Student: What are the two sequences?

Tutor: The target is the sulfurtransferase complex subunit TusB from Methanomassiliicoccales: MRSKLFIMLKSPHEFTGYDLVRSMGEGAPSAALLFEDAVLFAANAKKGKEIGSVVKDVYVIKDDWEARGLPLAMPGFKIVDYSEAVDLIMERFEQTITV

The starting binder is a nanobody, numbered sequentially along its chain: QVQLQESGGGLVQPGGSLRLSCIASGRTDNINILGWFRQVPGKERTFVSGIFSIVGRTYYVNSVKGRFTISRDRAKNTVYLQMNSLKPEDTAVYYCAAKQEYDGKAYWGQGTQVTVSS

Co-folded model of the target and the binder:
């Protein structure tokens, strides 16, 4: 079973990849890494719970999060800088998949 | 398979400059990250700078911002790291690295030594 890191760019309003993430991540260690408008999942408890239900961990890019200035609604989501994000992509997960 | 080859390392005085090159060959499509790491003996490799192709952005670790510039020549499949205002703490082996989407492993070059000393 190959560990999977799902790279997400789309806002919660635009994102339609729940079924793909669920099916590809089933039975494997999986996480989401949120860039750009996808960081808004962390500011919306309903949408945040929806994505959090299909992956084990959710990581949020710090610079994109701070640029939007919103309060954190999902305290279990992990804010990471680029060095940490690179470690996730290069060392900690076997596959990266853009959804 | 991606193969990466670094060049451009050397010995330079503090305040000097070097330009590192990394030529990528083989299956170079679908690269998510292409960038530079560095390693001091006895320590883990650490991120220096990279191009995240999927977001179209470049990133730098704070200690090199304003001094290092990463760039890419897509026609030559080459990534460059321009290193200015070099300091002794920049002394390390510099590795070029890449990660393809769906691939199982990161790809690394063999490294090029950079030494900053008076």
């Amino acid at each position: 079973m190959r560990s999977k890191l799902f790279i997400m760019l789309k806002s919660p309003h635009e994102f339609t990849g729940y079924d793909l993430v669920r099916s590809m991540g089933e039975g494997a260690p999986s996480a989401a890494l949120l860039f750009e408008d996808a960081v808004l999942f962390a500011a919306n408890a309903k949408k945040g719970k929806e994505i959090g239900s299909v992956v084990k961990d959710v990581y949020v890019i710090k610079d994109d999060w701070e640029a939007r200035g919103l309060p954190l609604a999902m305290p279990g989501f992990k804010i990471v800088d680029y060095s940490e994000a690179v470690d996730l992509i290069m060392e900690r997960f076997e596959q990266t998949i853009t959804v | 398979q991606v193969q990466l080859q670094e060049s451009g390392g050397g010995l330079v005085q503090p305040g000097g400059s070097l330009r590192l090159s990394c030529i990528a060959s083989g299956r170079t499509d679908n690269i998510n990250i292409l960038g530079w790491f560095r390693q001091v003996p006895g320590k883990e490799r650490t991120f220096v700078s990279g191009i995240f192709s999927i977001v179209g952005r470049t990133y730098y670790v704070n200690s090199v911002k304003g001094r290092f510039t990463i760039s890419r020549d897509r026609a030559k499949n080459t990534v460059y790291l321009q290193m200015n205002s070099l300091k002794p703490e920049d002394t390390a082996v510099y590795y070029c690295a890449a990660k393809q989407e769906y691939d199982g492993k990161a790809y690394w070059g063999q490294g090029t030594q950079v030494t900053v000393s008076s």

Student: Where does it sit?

Tutor: It covers a hydrophobic patch around the target's helical V86, I89 and M90, and its CDR3 runs along the target's strand from Q95 to T98. CDR2 reaches the target's F35 and the acidic E36 and D64. All structures and effects here come from a prediction model, so real binding may differ.

Student: What does E101G+G104N do in CDR3?

Tutor: The modelled interaction gets weaker. E101 lies against the target's I97 and T98 and hydrogen-bonds to T98, while G104 only grazes the target's R2 and E94. The variant cannot be placed reliably. Losing those hydrogen bonds or constraining a flexible glycine could each be responsible, and we keep neither edit.

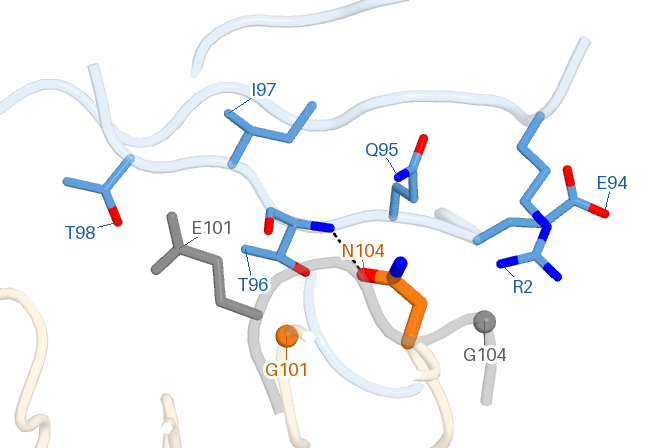
E101G+G104N near target R2 and E94 through T98, with old side chains gray, new ones orange and target residues blue. Here and below, any dashes link polar atoms that lie close in one sampled model; the description keeps to bonds found in a majority of the models.

Student: And I33G, in CDR1?

Tutor: The calculation disfavors it. I33 rests on the target's V86, and with glycine there is no dependable pose. Removing the side chain probably uncovers part of the hydrophobic patch and loosens the loop.

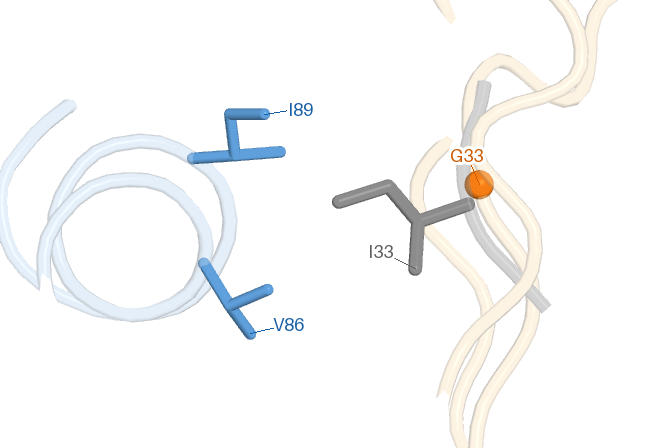
I33G beside target V86 and I89.

Student: What about R57K in CDR2?

Tutor: The predicted interaction hardly changes. Arginine forms salt bridges with the target's E36 and D64, whereas lysine keeps only the one to E36. A positive charge that reaches one acid appears sufficient, but with no gain, R57 stays.

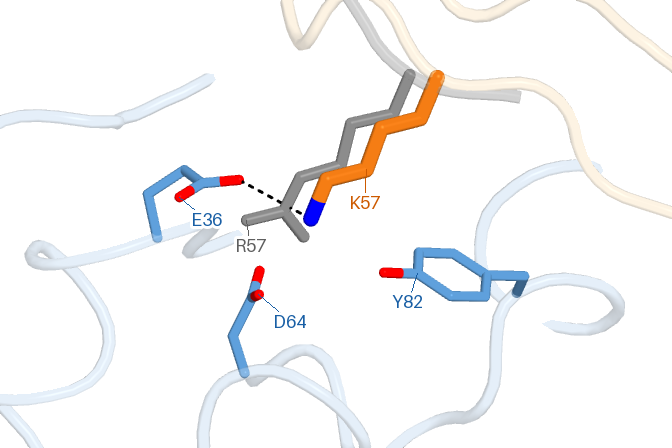
R57K with target E36, D64 and Y82.

Student: How does I33V+A106S fare?

Tutor: It comes out about level. The smaller V33 meets the target's I89 instead of V86. In CDR3, S106 keeps alanine's contact with the target's M90 and adds a hydrogen bond to its backbone. Nearby, the binder's G104 gains a backbone bond to the target's strand while Y102 loses one. These exchanges may cancel, and the starting sequence remains the working design.

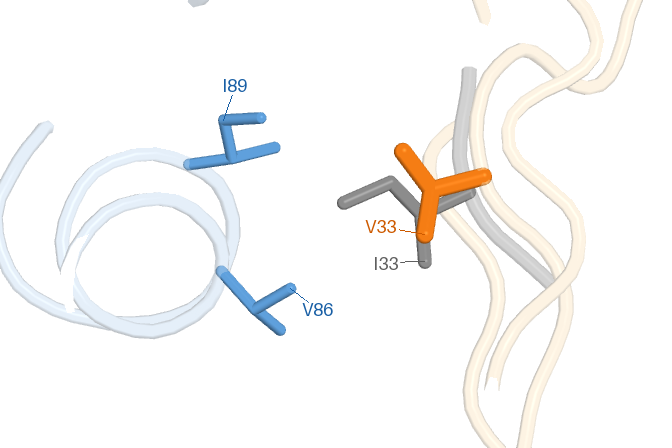
I33V next to target V86 and I89.

Student: What happens with I54T in CDR2?

Tutor: The calculation has no real preference. Isoleucine packs against the target's T98, while the smaller, more polar threonine just brushes I7, L9 and T98. The binder's V55 picks up the target's E36, perhaps compensating. I54 is retained.

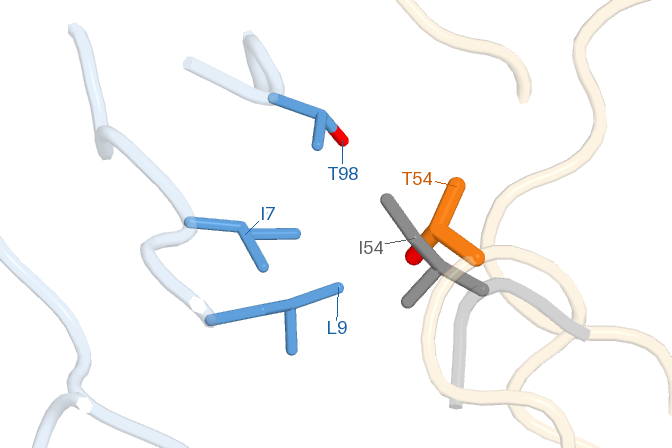
I54T among target I7, L9 and T98.

Student: What does D103R do in CDR3?

Tutor: This variant is expected to be a stronger binder, and it becomes the working design. D103 makes a backbone hydrogen bond to the target's R2, whereas arginine has only glancing contact with R2, E94 and Q95. The contacts don't explain the gain. Removing a negative charge near the target's E94 might help, but that is an inference.

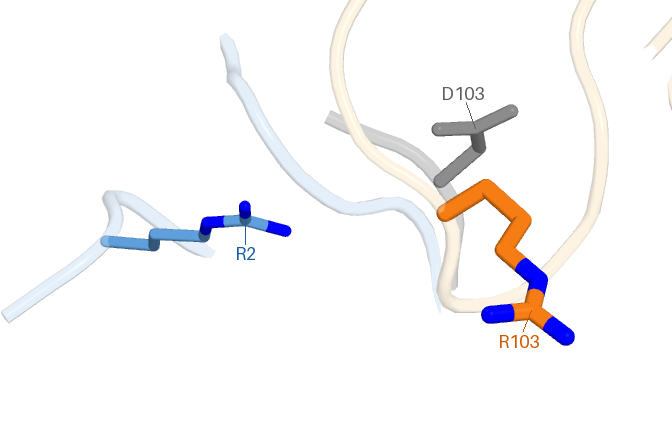
D103R alongside target R2.

Student: Then F52Y+Y102L?

Tutor: Predicted binding weakens, so both edits are dropped. In CDR2, F52 sits on the target's F35, V86 and I89. Tyrosine meets I7 instead, and the binder's V55 loses the target's F35. In CDR3, L102 preserves the backbone bonds to the target's Q95 and T96 and the contact with I97. That casts suspicion on the new hydroxyl in a greasy site, though neither edit is tested alone.

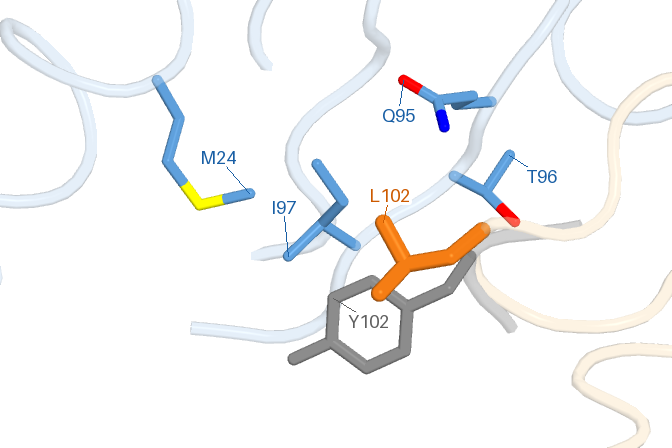
Y102L with target M24, Q95, T96 and I97.

Student: What about N30G in CDR1?

Tutor: It makes essentially no difference to the prediction and is not kept. Neither residue has a lasting contact with the target, so there is presumably little to gain or lose, although the binder's K99 now touches the target's T96.

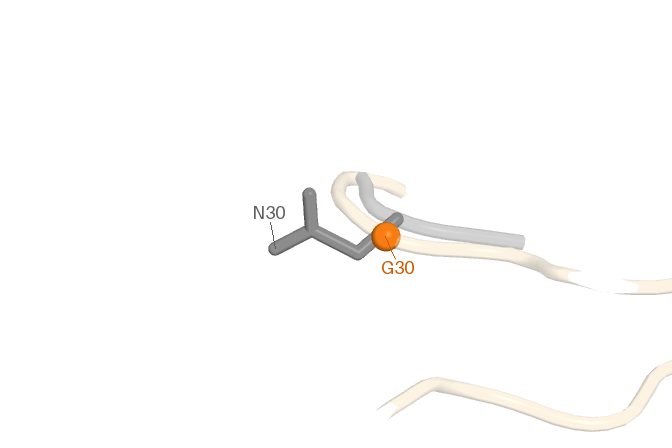
N30G, with no target residue close enough to be drawn.

Student: And K105Y in CDR3?

Tutor: The calculation favors it, so it joins D103R in the working design. Lysine only skims the target's E94, and tyrosine finds no consistent partner. Elsewhere, the binder's L34 gains a backbone hydrogen bond to the target's Y82 and packs against V86 and I89. Meanwhile the binder's N32 loses its bond to the target's T96, and binder residues I33 and F37 leave the target's M90. The benefit seems indirect, perhaps through how the loops settle.

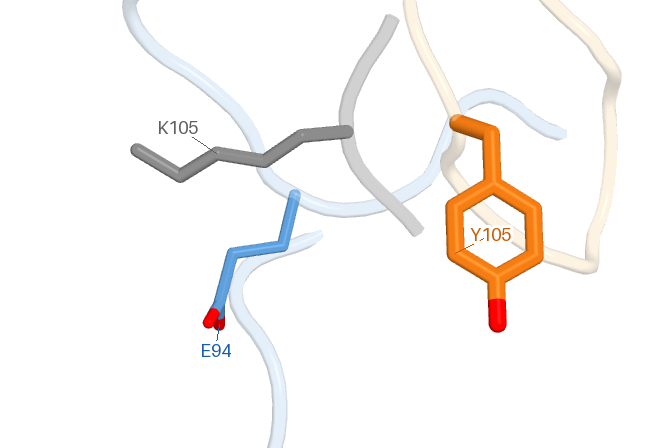
K105Y near target E94.

Student: What does G104D do?

Tutor: The modelled interaction gets weaker. Where glycine lightly touches the target's R2, E94 and Q95, aspartate forms a salt bridge with R2. But the pose shifts, and the binder's L34 loses its new contacts as N32 and I33 regain old ones. A salt bridge need not pay for a rearrangement. Since the variant containing G104N is also disfavored, this spot may need glycine's small size or flexibility, and G104 stays.

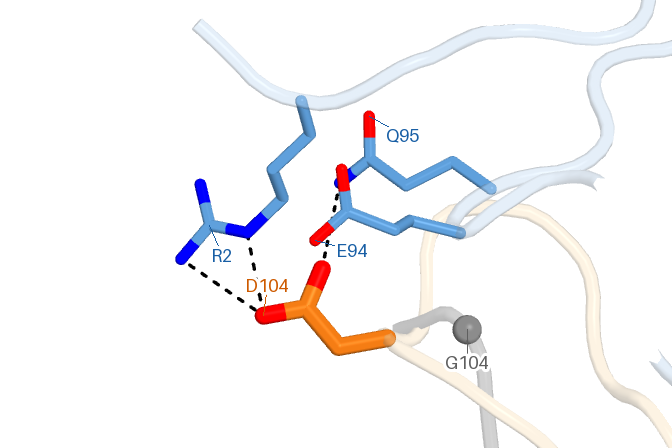
G104D facing target R2, E94 and Q95.

Student: How about K99F in CDR3?

Tutor: We would expect a much weaker binder. K99 hydrogen-bonds to the target's backbone at I89 and F93, near the end of the helix, and lies against I89 and T96. Phenylalanine cannot donate such side-chain bonds, and no reliable pose emerges. The lysine looks like an anchor, and it remains.

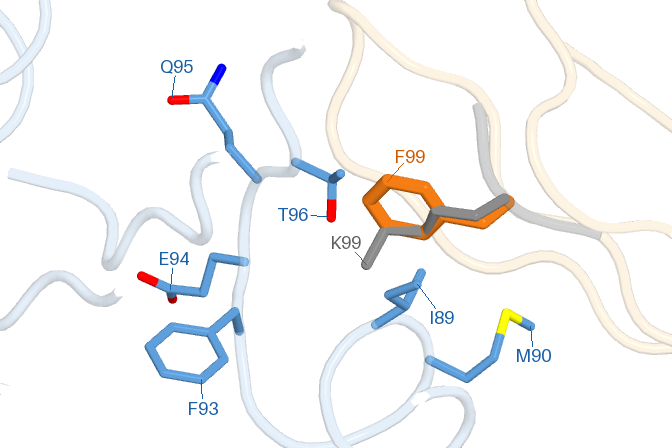
K99F surrounded by target I89, M90 and F93 through T96.

Student: What comes of N32V+Y105G?

Tutor: The modelled interaction strengthens, and both edits enter the working design. In CDR1, N32 has no stable contact by now, while valine just reaches the target's I89 and T96. G105 comes near the target's R2 and E94, where tyrosine had no regular partner. The binder's L34 contacts disappear, but I33 meets the target's I89, F37 returns to the target's M90, and framework R45 forms a salt bridge with the target's E91. A nonpolar valine and a more flexible CDR3 could both help, and their effects cannot be separated.

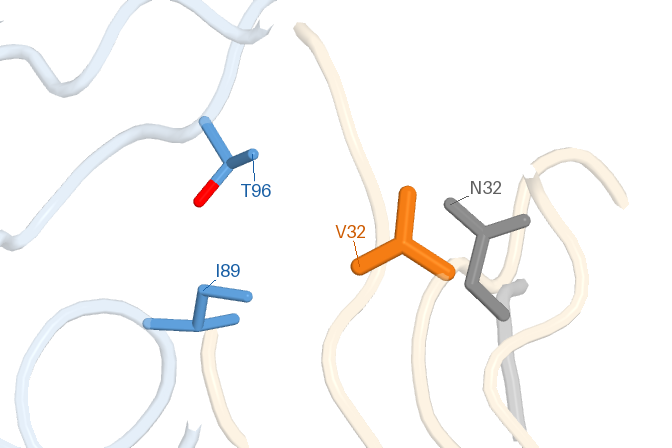
N32V close to target I89 and T96.

Student: And F52W+Y102Q?

Tutor: That pair is disfavored by the calculation and set aside. F52 now rests on the target's Y82 and V86. The larger tryptophan lies against I7, F35 and I89, apparently displacing the binder's I54 from the first two. Q102 keeps the backbone bonds to the target's strand but loses tyrosine's packing on I97, and the binder's R45 loses its salt bridge. Either edit could carry the cost.

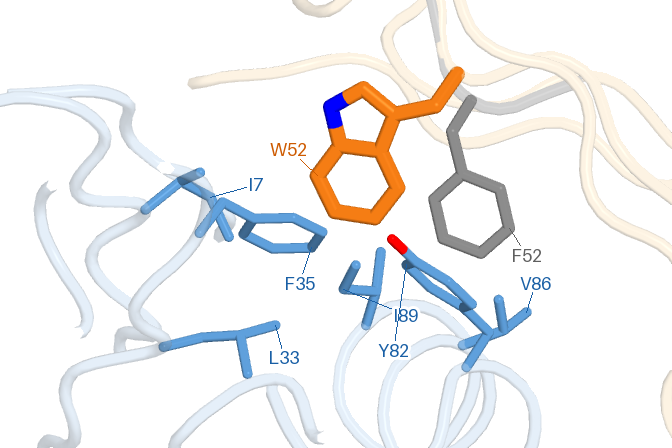
F52W among target I7, L33, F35, Y82, V86 and I89.

Student: What does I33Y+K99F do?

Tutor: Predicted binding becomes far weaker, leaving the working design as it is. Y33 keeps isoleucine's contact with the target's V86 and trades I89 for M90. F99 packs against the target's I89, M90 and T96, but lysine's hydrogen bonds to the I89 and F93 backbone are gone. K99F alone also brings a large loss, so it probably dominates here, suggesting that packing cannot replace those bonds.

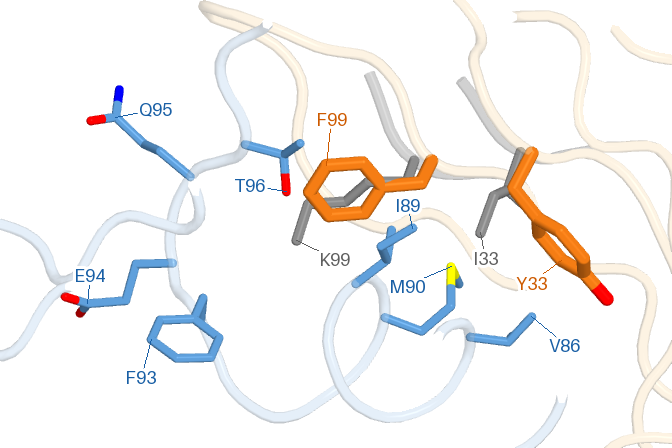
I33Y+K99F with target V86, I89, M90 and F93 through T96.

Student: What about E101D+R103A?

Tutor: The result is expected to be a stronger binder, and we carry both edits forward. E101 hydrogen-bonds only to the target's T98, while the shorter aspartate bonds to T96 and T98 and to the backbone of I97 and T98. A103 makes the same backbone bond to the target's R2 that R103 has by this stage, so the arginine side chain seems dispensable. The binder's Y102 adds a bond to the target's T98 backbone, and V32 settles onto the target's I7 and I89, although the binder's R45 loses its salt bridge. The richer network along the strand is a plausible cause, but the credit belongs to the pair.

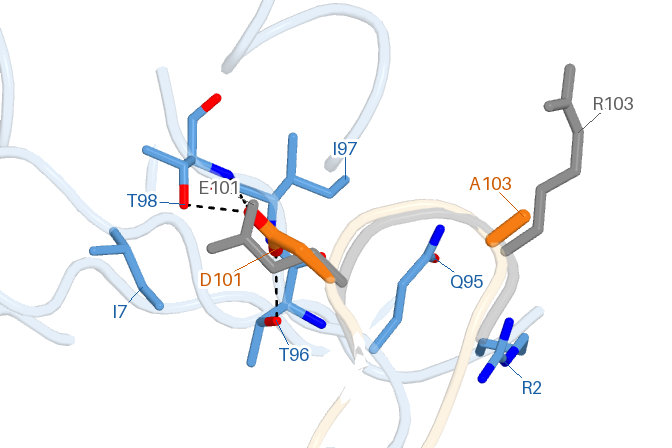
E101D+R103A with target R2, I7 and Q95 through T98.

Student: And I33L?

Tutor: The modelled interaction stays about the same. Leucine keeps isoleucine's contacts with the target's V86 and I89 and adds M90. The binder's F52 gains the target's I89 while V32 loses it. This looks like a reshuffling of similar hydrophobic contacts, so I33 stays.

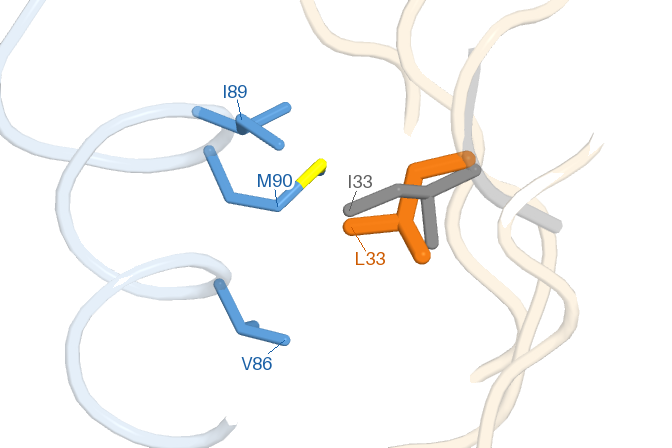
I33L against target V86, I89 and M90.

Student: Which design comes out best overall?

Tutor: The one carrying N32V+E101D+D103A+K105G relative to the start: QVQLQESGGGLVQPGGSLRLSCIASGRTDNIVILGWFRQVPGKERTFVSGIFSIVGRTYYVNSVKGRFTISRDRAKNTVYLQMNSLKPEDTAVYYCAAKQDYAGGAYWGQGTQVTVSS

It is predicted to be a much stronger binder than the starting nanobody, and its interface is modelled with confidence.

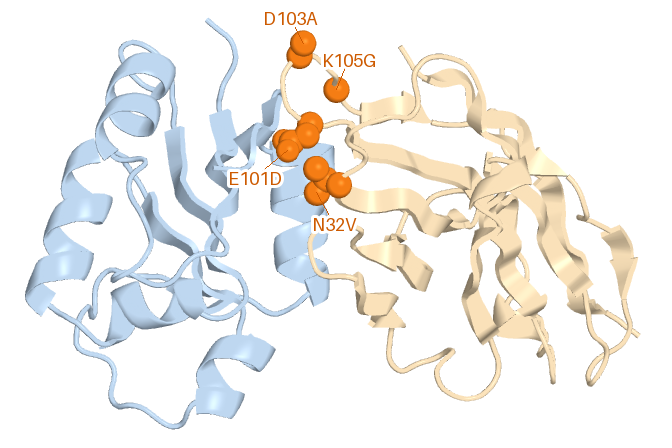
The final complex, with the target pale blue, the binder pale orange and the side chains that differ from the start as orange spheres.

Student: So what does this target want from a binder?

Tutor: The predictions favor hydrophobic cover for the target's I7, F35, Y82, V86, I89 and M90. The binder supplies it with V32, I33, F52, I54, V55 and Y59, supported by framework F37, F47 and W108. Aliphatic side chains suit binder position 33, and phenylalanine remains the choice at 52.

They also favor precise polar contacts. Binder position 99 needs lysine's hydrogen bonds to the target's backbone, and 57 takes either arginine or lysine facing the target's E36. The binder's D101 and the backbone of Y102 grip the target's strand from Q95 to T98. Small residues at binder positions 103 to 105 work in the best design, with 103 and 104 reaching the target's R2 through their backbone.

The calculations argue against phenylalanine at binder position 99, glycine at 33 and aspartate at 104, even with its salt bridge. They also caution against glycine at 101, asparagine at 104, larger rings at 52 and replacing Y102, though those edits appear only in pairs.